# Side-chain replacements in a minibinder designed against UreE

The starting design was a 66-residue helical minibinder modelled against the urease accessory protein UreE from Oscillatoriales. All structures and binding effects described here were predicted by computation, and none was measured.

Target sequence: MLVFTQKLAPDLDRIPDWTIALTAEQRTKTRQHIDIPGADRMTLCLDRGVNISEGDRLISETGDKVVAIVAQPEPVITVTAQTNLDLIRAAYHLGNRHVPLEITSQYLRLEPDGVLADLLIKLGCHVTQEIAPFYPDRGAYHGHDH

Starting design: QFNVYQQVAYVIAMLGVIVNRELQKELRRKAEEVYRENPGASEEELKRLISEVVEETIREYEERNQ

The two are predicted to dock like this:
Amino acid sequence: MLVFTQKLAPDLDRIPDWTIALTAEQRTKTRQHIDIPGADRMTLCLDRGVNISEGDRLISETGDKVVAIVAQPEPVITVTAQTNLDLIRAAYHLGNRHVPLEITSQYLRLEPDGVLADLLIKLGCHVTQEIAPFYPDRGAYHGHDH
Amino acid sequence: QFNVYQQVAYVIAMLGVIVNRELQKELRRKAEEVYRENPGASEEELKRLISEVVEETIREYEERNQ
Repeated sequence: MLVFTQKLAPDLDRIPDWTIALTAEQRTKTRQHIDIPGADRMTLCLDRGVNISEGDRLISETGDKVVAIVAQPEPVITVTAQTNLDLIRAAYHLGNRHVPLEITSQYLRLEPDGVLADLLIKLGCHVTQEIAPFYPDRGAYHGHDH
Repeated sequence: QFNVYQQVAYVIAMLGVIVNRELQKELRRKAEEVYRENPGASEEELKRLISEVVEETIREYEERNQ
């Protein structure tokens, strides 16, 4: 049985024992089981509140096995706007609704939602459905040094 | 800026597969070979060529290990 308990920083030069693709929702689960073809079941058992980011590595409790995590592409809607201010306002309204949101200088991304898509169009945004890697922000609390 | 290993990881993500260490080594070797053999290729052409070889290599590995 393989149990992975600790997160490591990305290291592209080290070949991991496994590379697995996980969706954004799967990357929030601190405990989960993953079946590996031809091998033992993998168990992720991370401390509560730990989030897995693209390129993160997890190390086994024994210290000798490493799994690399990549973001599995999934259905999303991508939001753009004519002005940065419109995009910022859209992010505010979505954040106020507790929507998991990927925020960049050029676009927002969120899970497909027809009601939210209509709202965004009313706010003057452009909305496109696509399959893409999804990296929602954790929010300001996690990004601050306390 | 173009990182061959990053492109291999991207293709693994797009395919949604689990890749073990031995297959990872083979994928990296094949992708490095594509990069080395195409010195004049654009990033878009390299991405396409690497994606093709990674997909083919995974398929061949799975057939060998059935």

In the binder's first helix, Ile12, Ala13 and Met14 rested on target Thr19, Val70 and Pro73, respectively. In the following loop, Ile18 lay against target Ile20 and Ile36, and Val19 made a backbone-to-backbone hydrogen bond with the target's strand at Thr19.

From the second helix, Arg21, Gln24, Lys25 and Arg28 surrounded target Ile15. Arg21 held target Asp17 through a salt bridge and a backbone hydrogen bond, and Gln24 hydrogen-bonded to target Thr19. Arg21 and Arg28 also bonded to the target backbone at Ile15 and Leu12, respectively.

Each candidate was made from, and compared with, the best design so far, called the parent sequence.

## 1. Position 12

The binder bearing tyrosine in place of Ile12 was predicted to underperform the parent sequence by a wide margin. Isoleucine had packed against target Thr19 in the first helix's contact face, whereas the tyrosine candidate could not be placed reliably on the target. The long, rigid aromatic side chain may have needed more room than this strand allowed.

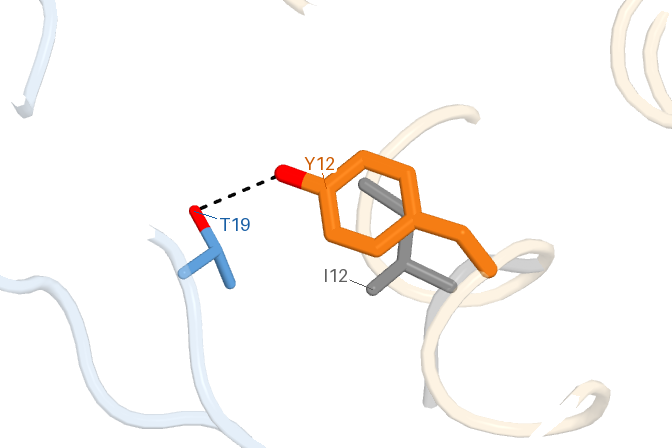
Tyrosine in place of Ile12 beside target Thr19, with the old side chain in gray, the new one in orange and target residues in blue. These views use one predicted model apiece and draw its polar contacts as dashes; the discussion ignores those that don't recur across predictions.

## 2. Position 5

With phenylalanine in place of Tyr5, predicted binding was essentially flat. Both rings, near the start of the first helix, only grazed target Leu12 and Asp13. The tyrosine hydroxyl apparently contributed little, and the parent sequence was kept.

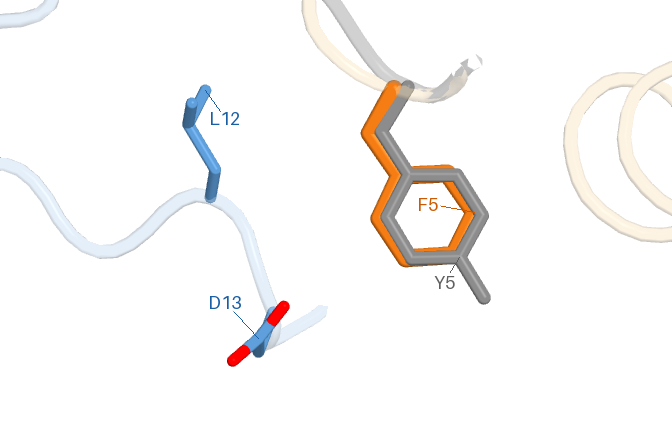
Phenylalanine in place of Tyr5, with target Leu12 and Asp13.

## 3. Positions 6, 13 and 25

The candidate with arginine in place of Gln6, leucine in place of Ala13 and arginine in place of Lys25 was a much weaker predicted binder than the parent sequence. The original residues had brushed target Leu12, packed on Val70 and packed on Ile15, respectively, but no dependable complex emerged after the change. Leucine could have crowded the spot that suited alanine's methyl group, although the three effects could not be separated.

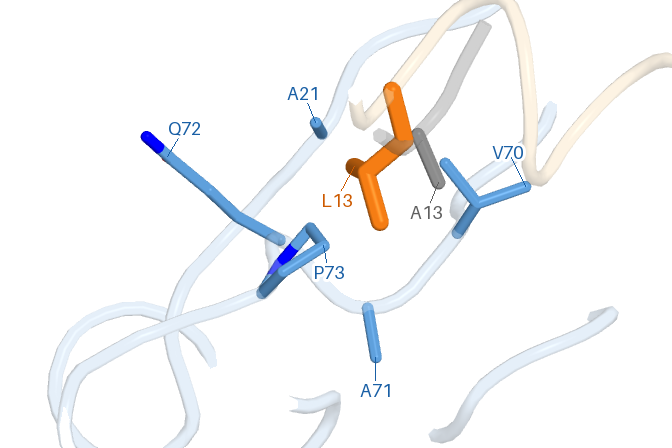
Leucine in place of Ala13, with target Ala21 and Val70 through Pro73.

## 4. Positions 13, 14 and 20

Relative to the parent sequence, histidine in place of Ala13, leucine in place of Met14 and aspartate in place of Asn20 greatly weakened the predicted association. The binding mode became uncertain. Histidine added bulk against target Val70, leucine put a branched side chain where flexible methionine had met target Pro73, and aspartate brought negative charge to a loop position near target Asp17. Any of these could have contributed.

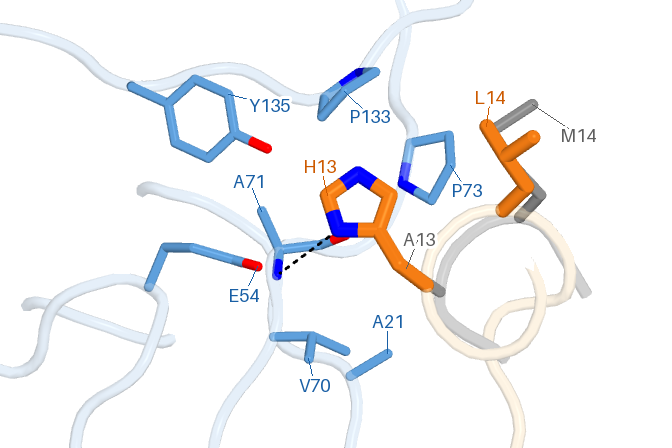
Histidine in place of Ala13 and leucine in place of Met14, with target residues including Ala21, Val70 and Pro73.

## 5. Positions 5, 25 and 28

Per the model, aspartate in place of Tyr5, proline in place of Lys25 and phenylalanine in place of Arg28 severely impaired recognition of the target. No well-defined arrangement was found, and each replacement carried a plausible cost. Aspartate could repel target Asp13, and proline could distort the second helix where it met target Ile15. Phenylalanine removed a positive charge close to target Arg57, but could not reproduce arginine's hydrogen bond to the backbone of target Leu12.

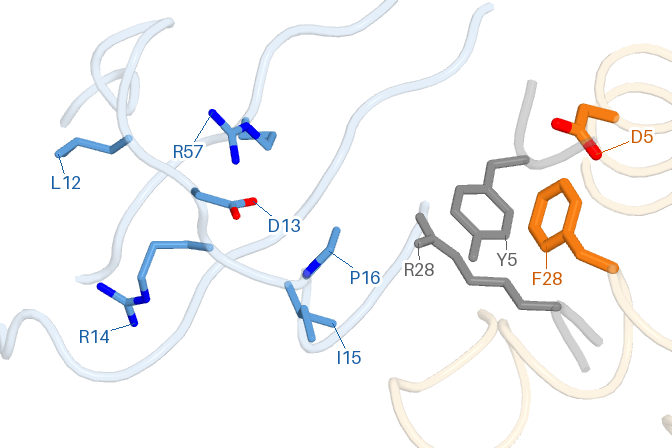
Phenylalanine in place of Arg28 and aspartate in place of Tyr5, with target Leu12 through Pro16 and Arg57.

## 6. Positions 19, 21 and 28

Proline in place of Val19, glutamine in place of Arg21 and lysine in place of Arg28 were together unfavorable for predicted binding. The candidate's position on the target was left in doubt. Proline lacks the backbone NH used in strand pairing, which may have mattered opposite target Thr19. Glutamine could not keep the salt bridge to target Asp17, and lysine offered less reach toward the backbone of target Leu12. Their individual costs remained unknown.

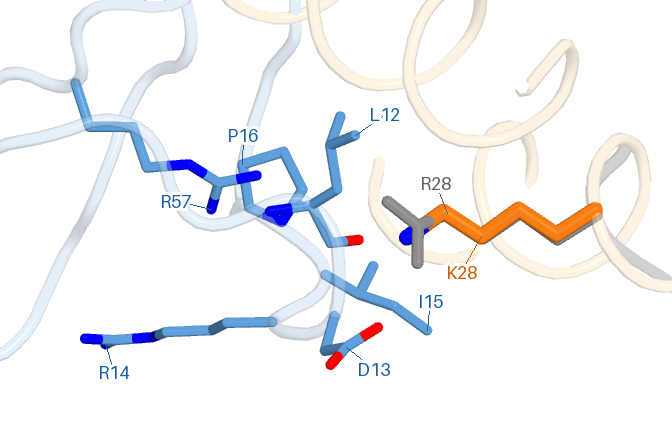
Lysine in place of Arg28, laid onto the parent's pose, with target Leu12 through Pro16 and Arg57.

## 7. Position 13

The binder bearing asparagine in place of Ala13 fell far short of the parent sequence in the prediction. Alanine's contact with target Val70 gave way to an unresolved binding mode. This single replacement showed that position 13 was sensitive on its own, probably because a larger, polar side chain fitted poorly against the nonpolar valine.

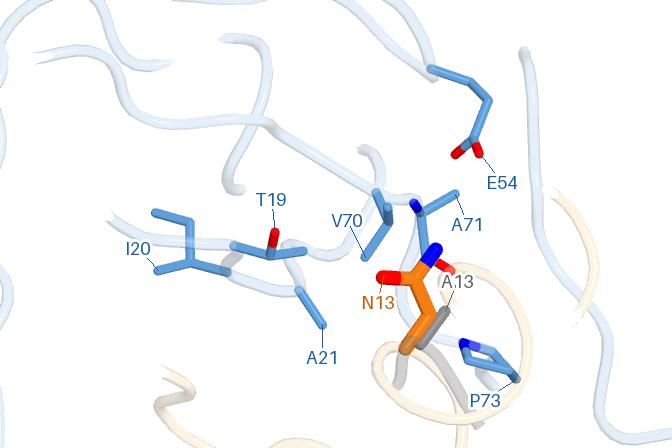
Asparagine in place of Ala13, laid onto the parent's pose, with target residues including Thr19, Ala21, Val70 and Pro73.

## 8. Positions 12, 13 and 28

With leucine in place of Ile12, methionine in place of Ala13 and lysine in place of Arg28, predicted binding was sharply down. The contacts of these positions with target Thr19, Val70, Leu12 and Ile15 could no longer be assigned with confidence. The replacements at 12 and 28 were chemically conservative, which made the added length at 13 the likeliest cause, though it was not isolated.

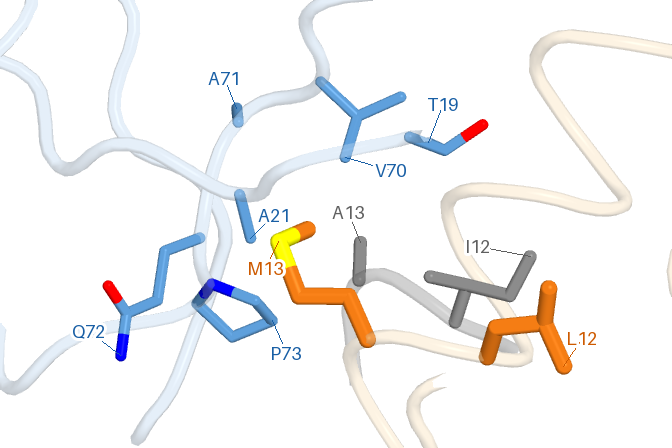
Methionine in place of Ala13 and leucine in place of Ile12, with target Thr19, Ala21 and Val70 through Pro73.

## 9. Position 13

The candidate with valine in place of Ala13 was a far weaker predicted binder than the parent sequence. It found no convincing fit, although valine was nonpolar like the alanine that had rested on target Val70. Polarity alone therefore could not explain the sensitivity here. Even two extra methyl groups seemed to be too much, and valine's lower preference for helices may have added to the cost.

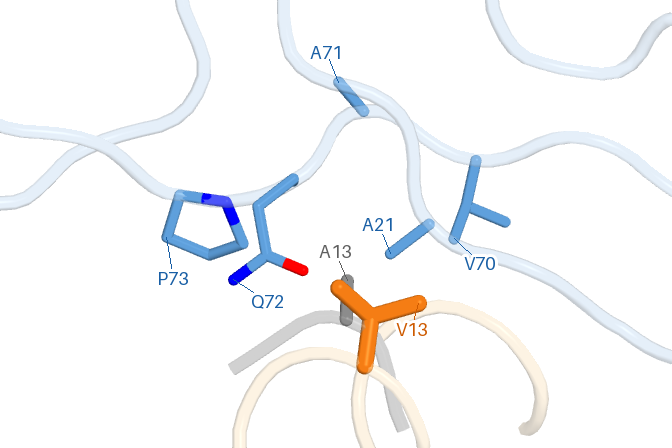
Valine in place of Ala13, with target Ala21 and Val70 through Pro73.

## 10. Position 5

Relative to the parent sequence, lysine in place of Tyr5 strengthened the predicted association. Where tyrosine had made only glancing contact, lysine packed on target Leu12 and formed a salt bridge with Asp13. Its hydrocarbon stem and charged tip evidently suited this pair of nonpolar and acidic neighbors, which phenylalanine had also failed to engage. The close approach of binder Arg28 to the like-charged target Arg57 disappeared as well. Lys5 was carried forward in the new parent sequence.

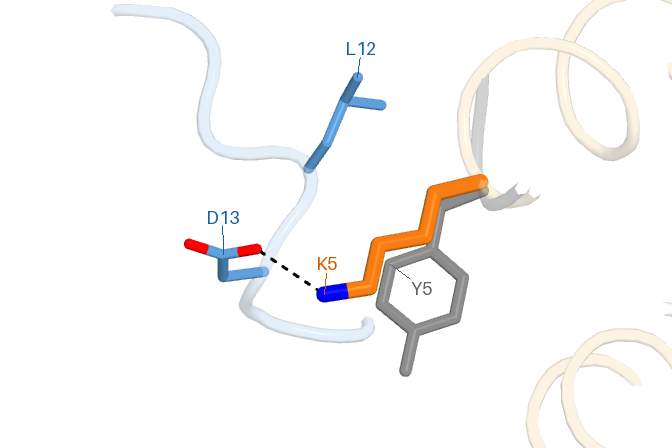
Lysine in place of Tyr5, with target Leu12 and Asp13.

## 11. Positions 13, 18 and 21

Per the model, tryptophan in place of Ala13, lysine in place of Ile18 and alanine in place of Arg21 drastically impaired recognition. No trustworthy complex was obtained. Tryptophan put the largest side chain against target Val70, and lysine brought a charge to the nonpolar patch of target Ile20, Ile36 and Pro37. Alanine removed the group that had bonded to target Asp17 and the Ile15 backbone. The loss could not be apportioned among them.

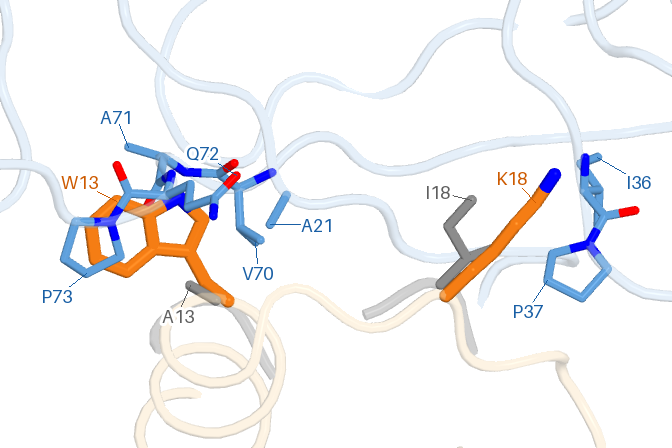
Lysine in place of Ile18 and tryptophan in place of Ala13, laid onto the parent's pose, with target residues including Ile36, Pro37 and Val70.

## 12. Position 20

Threonine in place of Asn20 was strongly unfavorable for predicted binding. Both residues made only marginal contact with target Asp17 and Trp18, while nearby binder Gln24 lost its packing on target Pro16. So small a change did not readily explain so large a drop. The branched threonine may have suited the loop's shape less well in this parent.

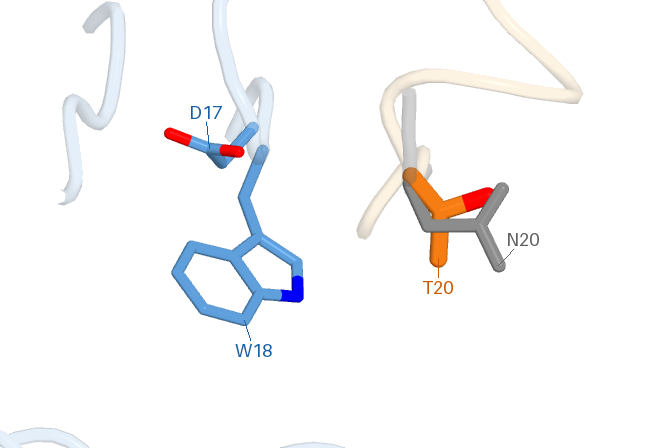
Threonine in place of Asn20, with target Asp17 and Trp18.

## 13. Position 13

The binder bearing glycine in place of Ala13 was predicted to underperform the parent sequence. It adopted a different pose, in which position 13 had no persistent contact with the target. Removing the methyl group probably cost both the packing on target Val70 and some helix stability. Taken with asparagine and valine, this suggested a site closely matched to alanine's size.

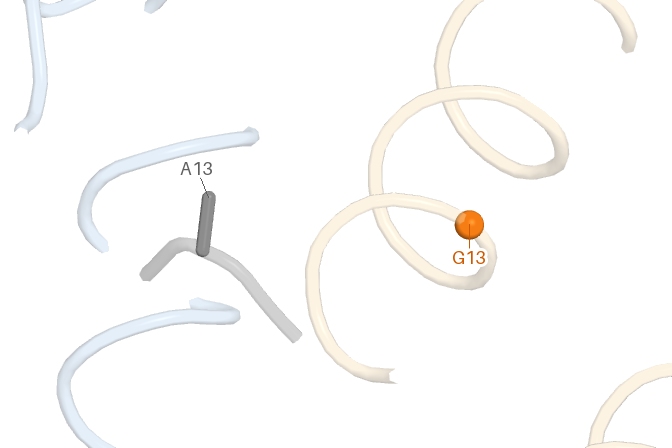
Glycine in place of Ala13, with the old binder laid onto the new pose and no target residue close enough to be drawn.

## 14. Position 17

With threonine in place of Val17, predicted binding was steeply down. This loop valine had only skimmed target Thr19, Ile20 and Ala21, yet the candidate had no clearly defined position on the target. The direct contacts did not account for the result. Because threonine resembles valine in shape, its hydroxyl may have disturbed a nonpolar environment that supported the loop.

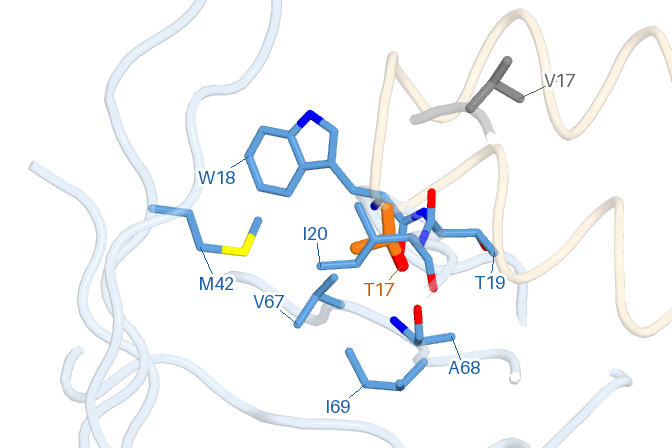
Threonine in place of Val17, laid onto the parent's pose, with target residues including Trp18, Thr19, Ile20 and Ile69.

## 15. Position 20

The candidate with phenylalanine in place of Asn20 was a much weaker predicted binder than the parent sequence. Asparagine's light touch on target Asp17 and Trp18 was followed by an unreliable binding mode. Since threonine had also fared poorly in this parent, asparagine may have served mainly to shape the loop, where it can adopt backbone angles that most residues disfavor.

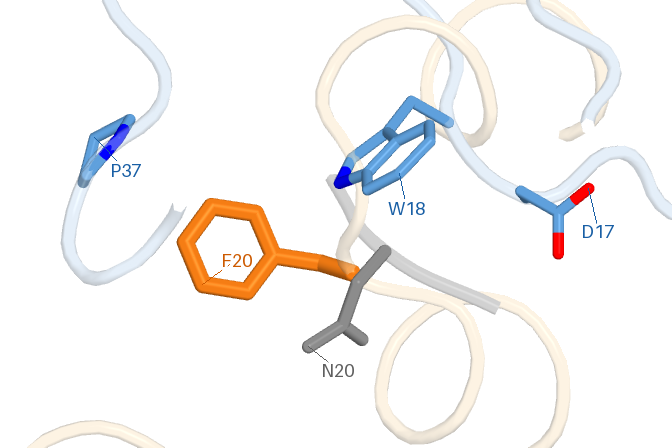
Phenylalanine in place of Asn20, laid onto the parent's pose, with target Asp17, Trp18 and Pro37.

## 16. Position 18

Relative to the parent sequence, alanine in place of Ile18 greatly weakened the predicted association. Isoleucine had reached from the loop to target Ile20, Ile36 and Pro37, and without it the model could not settle on a complex. A methyl group was presumably too short to cover this patch, pointing to Ile18 as a hydrophobic anchor.

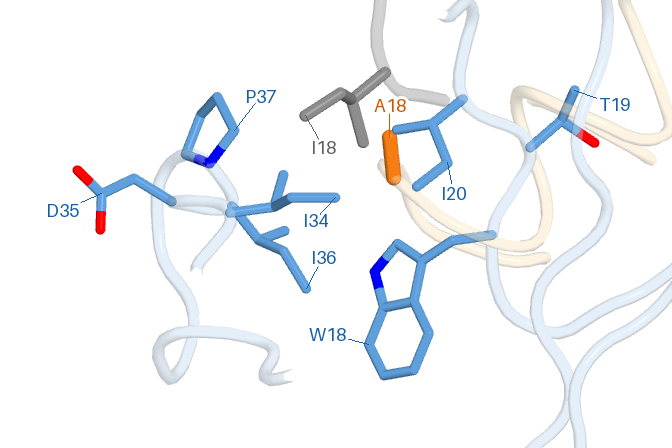
Alanine in place of Ile18, laid onto the parent's pose, with target Trp18 through Ile20 and Ile34 through Pro37.

## 17. Positions 6, 9 and 63

Per the model, leucine in place of Gln6, leucine in place of Ala9 and alanine in place of Glu63 enhanced recognition of the target. In the first helix, Leu6 packed on target Leu12 and Leu9 on target Val70, where the old residues had hardly made contact. Position 63, in the third helix, had no lasting target contact in either form. Added nonpolar packing was the likely source of the gain, though no replacement was tested alone. All three joined Lys5 in the new parent sequence.

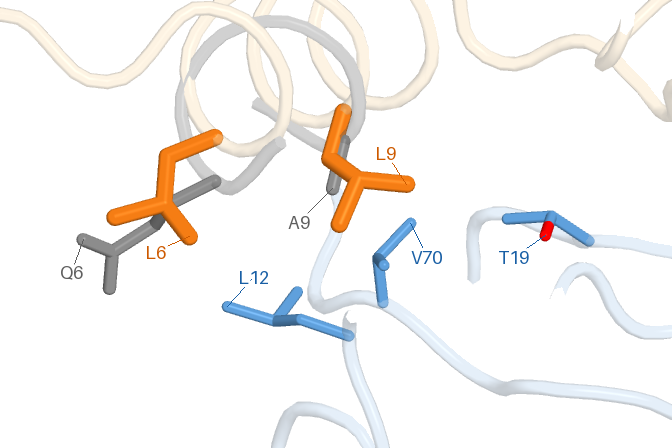
Leucines in place of Ala9 and Gln6, with target Leu12, Thr19 and Val70.

## 18. Position 20

Threonine in place of Asn20, now in the updated parent sequence, was roughly neutral for predicted binding. It again only brushed target Asp17 and Trp18, and binder Val19 lost the packing it had in this parent against target Thr19. The contrast with candidate 12 showed that any preference for asparagine depended on context. The better-packed first helix may have made the loop more forgiving. Asn20 was retained.

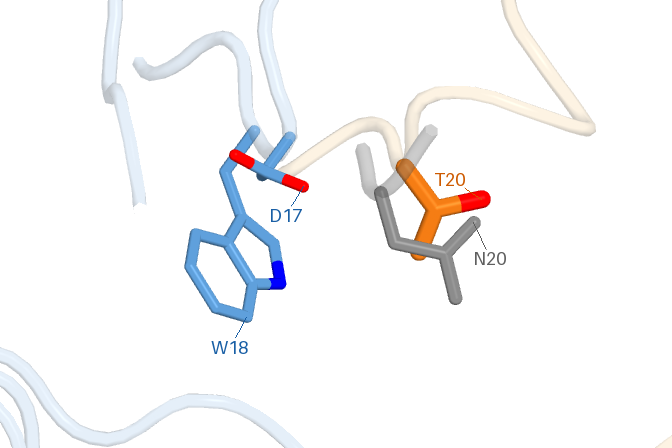
Threonine in place of Asn20 in the updated parent, with target Asp17 and Trp18.

## 19. Position 10

The binder bearing alanine in place of Tyr10 was predicted to outperform the parent sequence. Neither residue made sustained contact with the target, and binder Val19 lost its packing on target Thr19, so the contacts did not explain the gain. Alanine may have stabilized the first helix or let it settle more comfortably. Ala10 was carried forward.

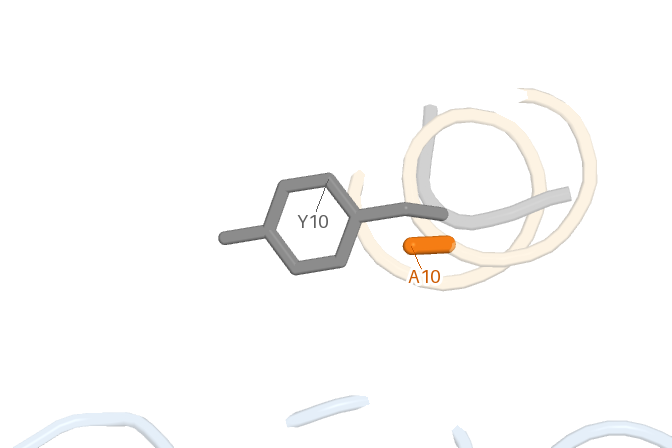
Alanine in place of Tyr10, with no target residue close enough to be drawn.

## The resulting design

Candidate 19 was the best overall, combining Lys5, Leu6, Leu9, Ala10 and Ala63. It was predicted to bind far better than the starting design, with a confidently modelled interface.

Final design: QFNVKLQVLAVIAMLGVIVNRELQKELRRKAEEVYRENPGASEEELKRLISEVVEETIREYEARNQ

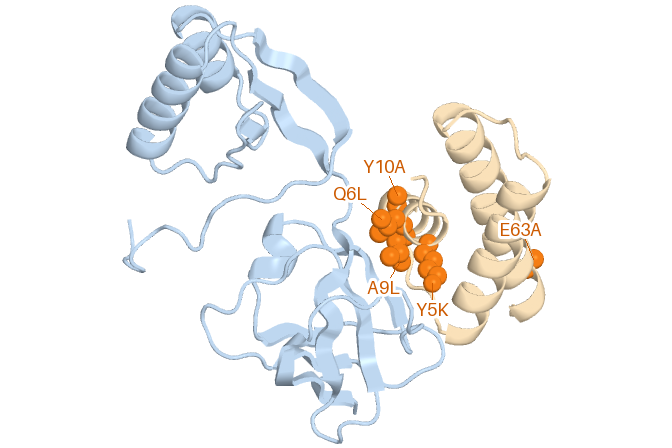
The whole final complex, with the target in pale blue, the binder in pale orange and side chains that differ from the start as orange spheres.

## What the predictions favored

Along the binder's first helix, the predictions favored lysine at 5, pairing with target Asp13, and leucines at 6 and 9, covering target Leu12 and Val70. Position 13 faced Val70 too but called for alanine: every candidate with a larger residue or glycine there fared worse. Alanine was also preferred to tyrosine at 10, away from direct contact.

In the loop, the predictions favored a sizeable nonpolar residue at 18 against target Ile20, Ile36 and Pro37, and valine over threonine at 17. The best design kept Val19's backbone bond to target Thr19, Met14 on target Pro73, and Arg21, Gln24, Lys25 and Arg28 around target Ile15, including the salt bridge from Arg21 to target Asp17. Those positions were changed only in combinations or not at all, so their individual requirements remained less certain.

The predictions argued against tyrosine at 12, any change at 13, a polar residue at 17 and truncation at 18, and for caution at 20. Overall, they favored preserving the closely fitted center while adding complementary charge and nonpolar packing where the first helix had only just reached the target.